The surface this antibody Fv covers on the DUF4258 domain-containing protein, a bacterial target, takes in an acidic helix, a largely hydrophobic patch of strands, and loops rich in proline, lysine and arginine.

Target: MKKEFGLHWIKNKILTKEYECSSHAEEERESEKITLDDIEQSIINGEILEHYPDDQRGECCLLLGYNKEGYPTHIVCGRTISDKLRIITVYIPSLPKWLDEKTRRR

Starting design: VH: EVQLVESGGGLVQPGGSLRLSCAASGFTFGYYDMNWVRQAPGKGLEWVSWIDAFPGSTYYADSVKGRFTISRDNAKNSLSLQMNSLRDEDTAVYYCARDRPGYRGYPMDVWGQGTTVTVSS VL: DIQMTQSPSSVSASVGDRVTITCRASQGISKTLAWYQQKPGKAPKFLIYAASSLHSGVPSRFSGSGSGTDFTLTISSLQPEDFATYYCLQNSATPDTFGGGTKVEIK

Co-folded model of the target and the binder:
Amino acid sequence: MKKEFGLHWIKNKILTKEYECSSHAEEERESEKITLDDIEQSIINGEILEHYPDDQRGECCLLLGYNKEGYPTHIVCGRTISDKLRIITVYIPSLPKWLDEKTRRR
Amino acid sequence: EVQLVESGGGLVQPGGSLRLSCAASGFTFGYYDMNWVRQAPGKGLEWVSWIDAFPGSTYYADSVKGRFTISRDNAKNSLSLQMNSLRDEDTAVYYCARDRPGYRGYPMDVWGQGTTVTVSS
Amino acid sequence: DIQMTQSPSSVSASVGDRVTITCRASQGISKTLAWYQQKPGKAPKFLIYAASSLHSGVPSRFSGSGSGTDFTLTISSLQPEDFATYYCLQNSATPDTFGGGTKVEIK
């Protein structure tokens, strides 16, 4: 039985290590020097900023979390066919596209 | 090797329509924001339109708003620009360009070679 | 809309010269400014982001500076391959806007 896609499901998948990174997410986190521990910490303390229920790539969302140094991290998360959490991409929000860690520039 | 290749340019009469395409390869297309930028003969660069990767919101220059529609097909690694009600001033080389999504402010780091649109009676 | 005023519109220079190109924004854009190089018949090439950070593979003779409204691209010792048109771009606010370009020509 699959649980509803949402923050509780996402945090549980992190706690149980039932997640995988896309090849794109691996490339992006290496270039930003974001560790897997940073991603896990950020998700555990994170909140959903945007929900994309009808995305062509499958249901996904944008999370905001903070690493243990307190730096903001954006993580786009989805669900795999095997009911694991998929880390689709990760980045540090900045100008010009983000006015702050929660606010898109319009 | 990261590549963007535009196609669909041509000669069209005022009031006509064209659909431009941009084929992407060498990167995960669906995770990047995408732009169209144009350059009229002998003129500078003009930003035309932008579509983000998440959630897929679209943005347009005032000069094309209501006439042009940007879209993307992430399954086919393609970007499109539907251009309707074309005018003489839309004559330009049209480039597609990718943005890195949301961080460090890296505008348009990779560009295609362009496709030429000529609007003439 | 943020207007970008780029100057000069052209400059004649010799190999080895120091060339300075400026952009002025009509309102503050912090450091959200990029520079591009374009040769005839070619797509623009990305040079500098965040006003002063060199893109990978860009020669160190290129440098950028500025914040707020006044920005500068400098080529410290002009090389034959640097004869091109240079554009600044602000992407602080939609619509993104380019400067009018500066053509660097052989003297």

All structures and outcomes here are computed predictions, with no experiment behind them. Binder residues carry VH or VL, and residues without a prefix belong to the target. Numbering runs sequentially along each chain and follows no antibody scheme.

At the start, VH F54 lies against Y52, R57, C60 and V76. VH D33 and VH D99 form salt bridges with K97, VH D52 pairs with R104, and VL meets the target around P96 and R105. Each step is compared with the parent sequence, meaning the best design up to that point.

Step 1 combines VH G102S in CDR-H3 with VL D96L in CDR-L3, and the variant ranks higher. The glycine only grazed the target, whereas the serine makes a backbone hydrogen bond to S94. The aspartate had no stable partner, while the leucine rests on P96, whose nonpolar ring plausibly suits it better. VH W50 also reaches P96, and VL N91 lets go of it. Both swaps are carried forward.

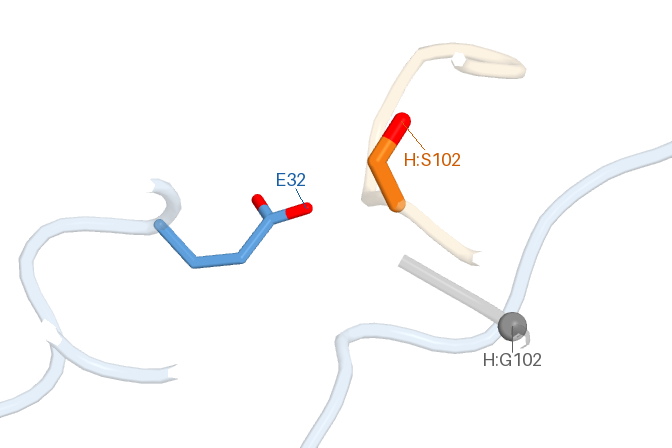
VH G102S near E32, with the old binder laid onto the new pose and the old side chain in gray, the new in orange and target residues in blue. Dashes in these pictures mark polar contacts in a single prediction; some don't hold up in repeat predictions, and the text doesn't count them.

In step 2, VH F54R/S57E/P101S, spanning CDR-H2 and CDR-H3, is predicted to bind much more weakly. In the parent sequence, VH F54 sits among Y52, R57, C60, V76 and I88, VH S57 skims R104, and VH P101 touches Y91. The variant cannot be placed reliably, so its contacts are unknown. Putting a positive charge into a hydrophobic patch beside R57 is a likely cause, although the other swaps may contribute.

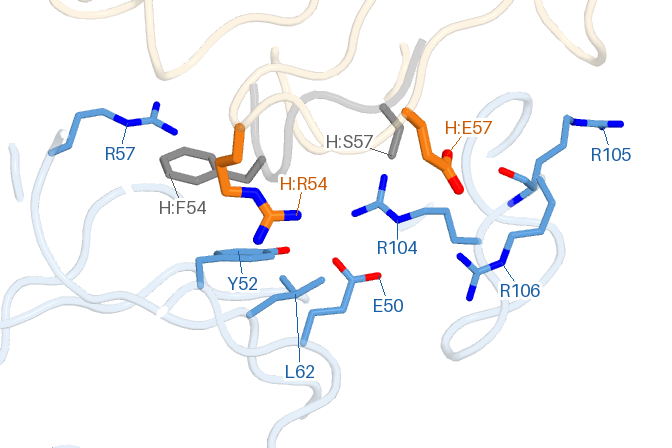
VH F54R/S57E laid onto the earlier design's pose, with target residues including Y52, R57 and R104.

Step 3 makes the CDR-L1 swap VL T32Y, and the modelled interface improves. The threonine has no lasting contact in the parent sequence, but the tyrosine lies against S94 and L95, suggesting that its larger side chain spans a gap to this loop. Elsewhere, VH Y59 gains R106 and VH F54 loses I88. The tyrosine joins the parent sequence.

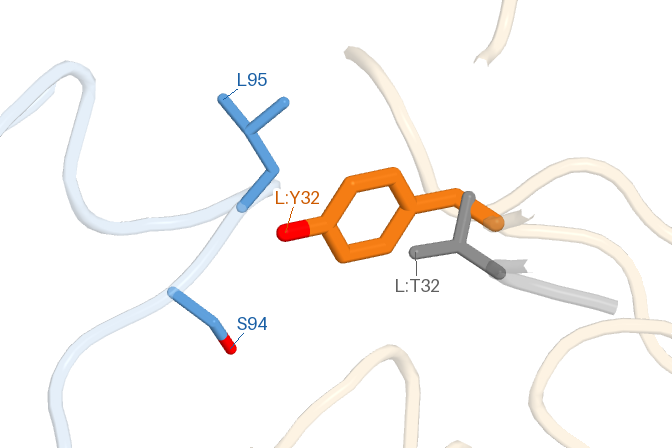
VL T32Y beside S94 and L95.

With VH G30E/Y59W and VL S92Y in step 4, predicted binding is improved. In CDR-H1, VH E30 keeps the backbone hydrogen bond to R57 and now also leans against that arginine, whose charge it complements. In CDR-H2, VH W59 stays on R106 but lacks the tyrosine's hydrogen bond to the R105 backbone. In CDR-L3, VL Y92 retains a backbone bond to R105 and adds contact with L95. VH F54 also regains I88. Broader packing may explain the gain, though no single swap can be credited. All three are kept.

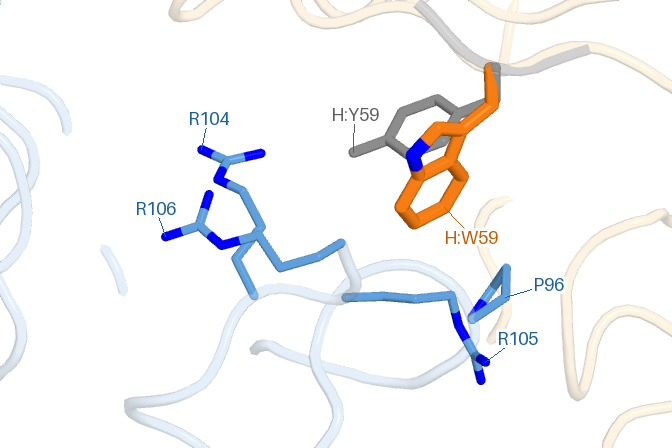
VH Y59W with P96, R104, R105 and R106.

Step 5, VH P101Y with VL T94Q, ranks lower. The CDR-H3 proline rested on E28, while the tyrosine instead meets P96 and K97 and makes a backbone hydrogen bond to S94. In CDR-L3, the threonine's contact with R105 gives way to a glutamine that only brushes P96. The new contacts, including a salt bridge from VH R104 to E32, apparently do not make up for the lost ones or for proline's restraint on the loop. Neither swap is retained.

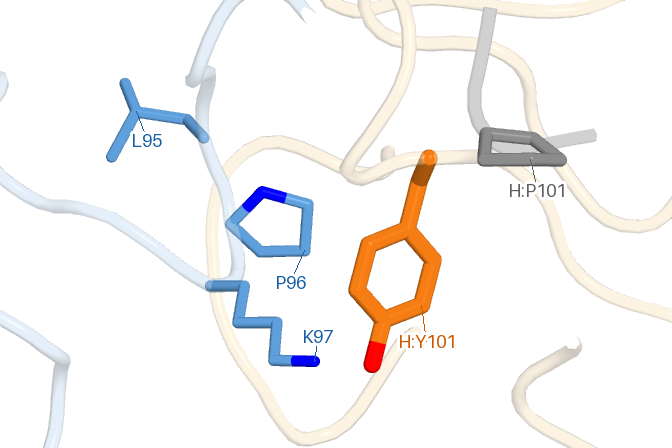
VH P101Y near L95, P96 and K97, with the old binder laid onto the new pose.

For VH S102Y in step 6, predicted binding is reduced. In the current parent sequence the serine sits against the helix, with a backbone hydrogen bond to E28, a hydrogen bond to S31 and contact with E32. The tyrosine holds none of these, although neighbouring VH Y103 picks up E32. The ring is probably too bulky for this spot, and serine stays.

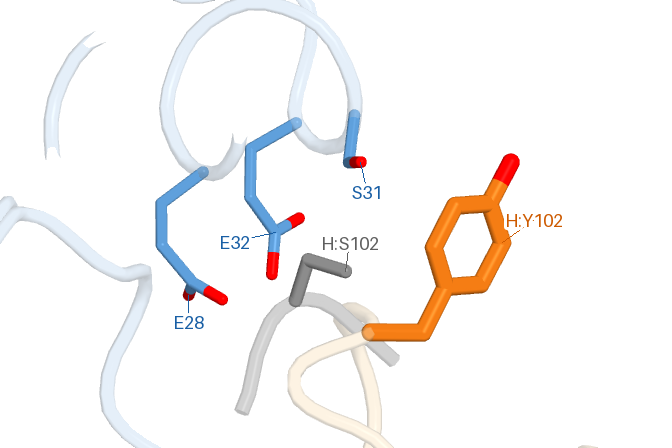
VH S102Y beside E28, S31 and E32.

Step 7 joins VH E30N/P101H to VL L96N, and the modelled interface deteriorates sharply. VH N30 still touches R57 but loses the backbone hydrogen bond, and VH H101 trades E28 for Y91 and K97. VL N96 hardly reaches P96, as might be expected of a polar amide replacing leucine. VH Y31 gains R57, while VH F54 loses I88. The cost cannot be divided among the swaps, and all are dropped.

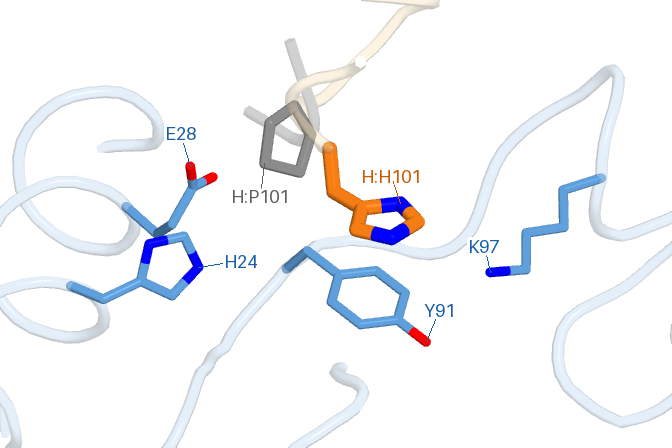
VH P101H with H24, E28, Y91 and K97.

The CDR-H1 swap VH Y32L, in step 8, is predicted to bind more tightly. The tyrosine both touched H24 and hydrogen-bonded to it, and the leucine keeps only the packing. That bond appears dispensable, but the contacts do not explain why leucine does better. VH L32 enters the parent sequence.

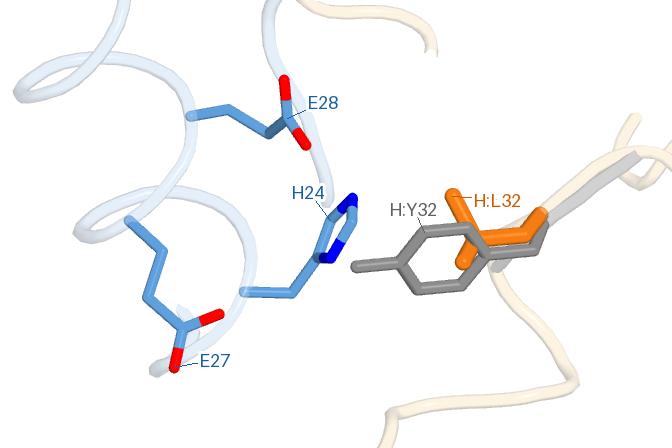
VH Y32L beside H24, E27 and E28.

Step 9 pairs VH A53E in CDR-H2 with VL Y32M and ranks far worse. Locally little changes: VH E53 keeps the backbone hydrogen bond to R57, and VL M32 still meets L95. The losses appear in CDR-H3, where VH S102 gives up its backbone bond to E28 and VH Y106 its bonds to the I92 and S94 backbone. VH P55 gains R104. One or both swaps may shift how the Fv sits, and neither is kept.

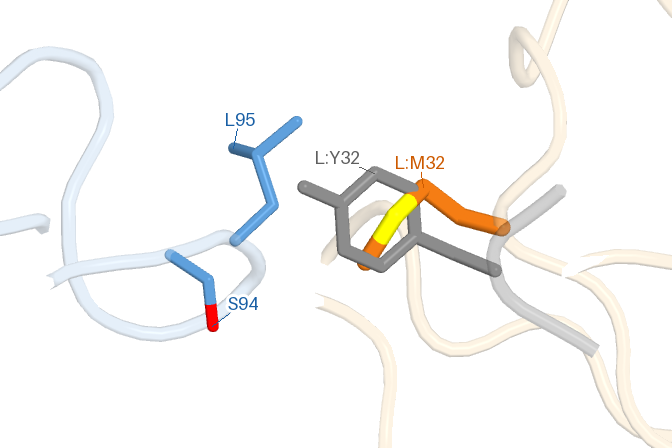
VL Y32M next to S94 and L95.

In step 10, VH E30G/F54Y with VL H55Q is predicted to bind more weakly. VH G30 preserves the backbone bond to R57 but has no side chain to lay against it. VH Y54 adds a hydrogen bond to R57 and loses I88, perhaps because its hydroxyl repositions the ring. VH Y106 also loses its bond to I92. The CDR-L2 residue VL 55 makes no stable target contact in either form, so the VH swaps are the likelier cause. The parent sequence stands.

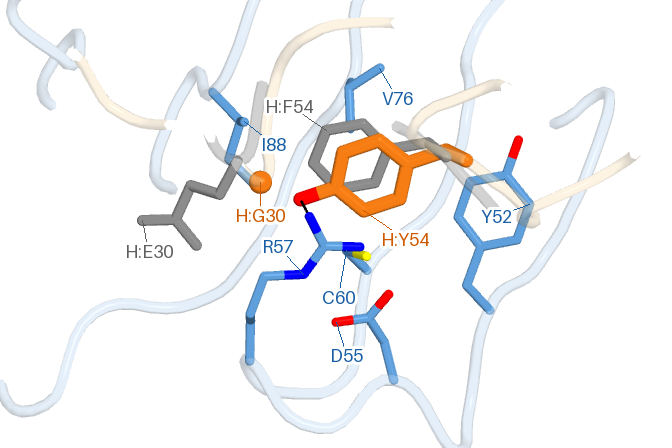
VH E30G/F54Y with target residues including Y52, R57, V76 and I88.

Step 11 tries VH F54M alone, and predicted binding is greatly reduced. Methionine still reaches Y52, C60 and V76 and keeps the backbone bond to R104, but it loses R57 and I88. Hydrophobicity alone seems insufficient here: a flat, rigid ring can cover the patch and offer a face to the arginine in a way that a flexible chain may not. Phenylalanine is retained.

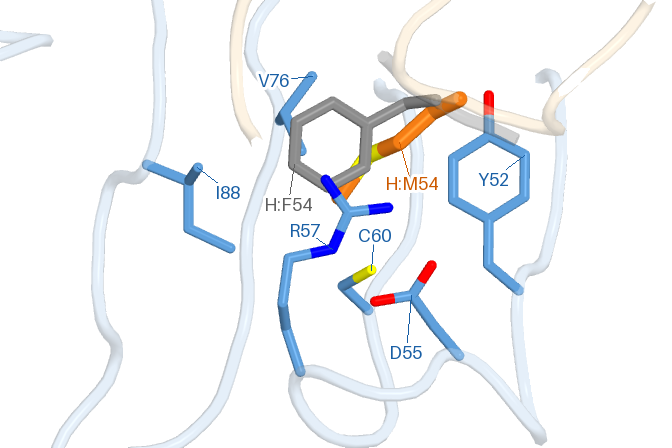
VH F54M among Y52, D55, R57, C60, V76 and I88.

VH D33E/F54Y, in step 12, ranks much lower. In CDR-H1, VH E33 maintains the salt bridge to K97. VH Y54 covers the same residues as phenylalanine and hydrogen-bonds to R57, but loses the backbone bond to R104. In CDR-H3, hydrogen bonds from VH S102 to E28, VH G105 to S94 and VH Y106 to I92 disappear, while VH Y103 gains E32 and I92. The longer acid or the added hydroxyl may displace that loop. Both swaps are discarded.

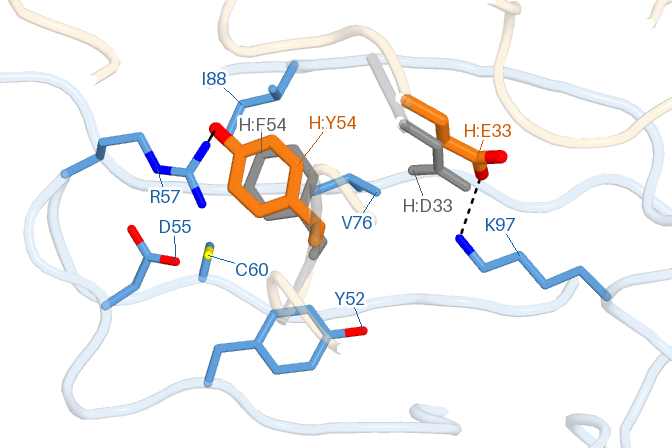
VH D33E/F54Y with target residues including Y52, R57, I88 and K97.

Step 13 introduces VH E30Y/Y106F, and the modelled interface deteriorates markedly. VH Y30 engages R57 as the glutamate did, though without its charge. VH F106 stays against Y91, S94 and K97 and adds W98, but lacks the hydroxyl that bonded to the I92 and S94 backbone. VH F54 loses I88, and salt bridges gained from VH D99 to K97 and VH R100 to E28 do not compensate. The missing hydroxyl is a plausible cause, though it is not tested alone. The parent sequence is unchanged.

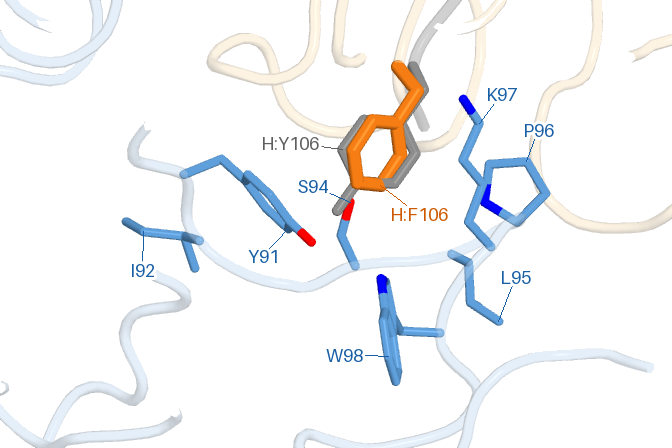
VH Y106F with target residues including Y91, I92, S94, K97 and W98.

In step 14, VL L96A ranks worse. Alanine loses the leucine's contact with P96, and nearby VL T94 comes away from R105. Aspartate and asparagine also make little or no contact from here, so the position seems to need both reach and a nonpolar surface. Leucine stays.

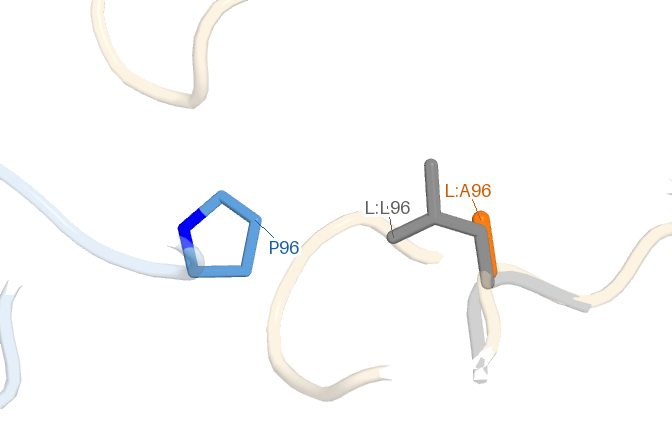
VL L96A opposite P96.

With VH S102T in step 15, predicted binding is essentially unchanged. The serine made a backbone hydrogen bond to E28 and touched E32. Threonine lacks that bond but nestles against E28, S31 and E32, which looks like an even trade between small polar residues. The parent sequence keeps serine.

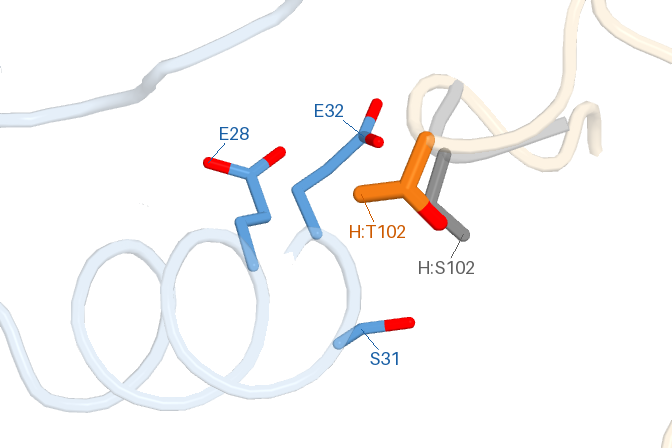
VH S102T beside E28, S31 and E32.

Step 16, VH P55M in CDR-H2, is predicted to bind more weakly. Methionine keeps the proline's contact with Y52 and adds E50 and R104, and salt bridges form from VH D99 to K97 and VH R100 to E28. However, adjacent VH F54 loses I88 and its backbone bond to R104, and VH Y106 loses its bond to I92. Proline may hold the loop in the shape that seats VH F54, and it is retained.

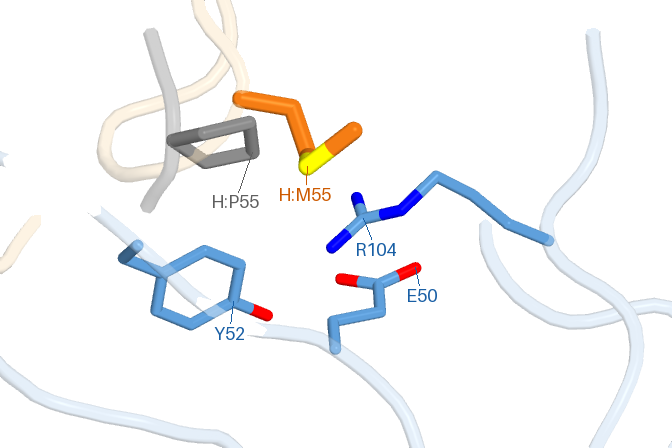
VH P55M with E50, Y52 and R104.

The best design overall is the one from step 8, carrying VH G30E/Y32L/Y59W/G102S and VL T32Y/S92Y/D96L. It ranks far above the start, and its interface is predicted with confidence.

Final design: VH: EVQLVESGGGLVQPGGSLRLSCAASGFTFEYLDMNWVRQAPGKGLEWVSWIDAFPGSTWYADSVKGRFTISRDNAKNSLSLQMNSLRDEDTAVYYCARDRPSYRGYPMDVWGQGTTVTVSS VL: DIQMTQSPSSVSASVGDRVTITCRASQGISKYLAWYQQKPGKAPKFLIYAASSLHSGVPSRFSGSGSGTDFTLTISSLQPEDFATYYCLQNYATPLTFGGGTKVEIK

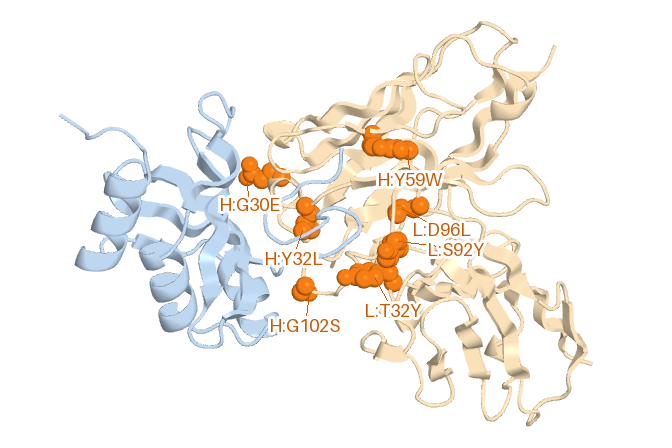
The whole final complex, with the target in pale blue, the binder in pale orange and side chains that differ from the start as orange spheres.

Against this target, the predictions favor phenylalanine at VH 54, covering Y52, R57, C60, V76 and I88, with proline beside it at VH 55. Around the basic residues, the best model has VH D33 paired with K97, VH D52 paired with R104 and VH E30 against R57. On the helix, the predictions prefer leucine to tyrosine at VH 32, and a small hydroxyl-bearing residue at VH 102. Along the loop from I92 to K97, they favor VL Y32 on L95 and VL L96 on P96. VH Y106, which hydrogen-bonds to that loop's backbone, also appears favored, as do VH P101 and VL Y92, although their support comes only from combined swaps.

The predictions disfavor methionine at VH 54 or VH 55, a bulky ring at VH 102, and a short or polar residue at VL 96. Variants with arginine or tyrosine at VH 54 also rank lower, always in the company of other swaps. In these models, extra contacts and salt bridges generally do not pay when they come with the loss of CDR-H3's hydrogen bonds to the target.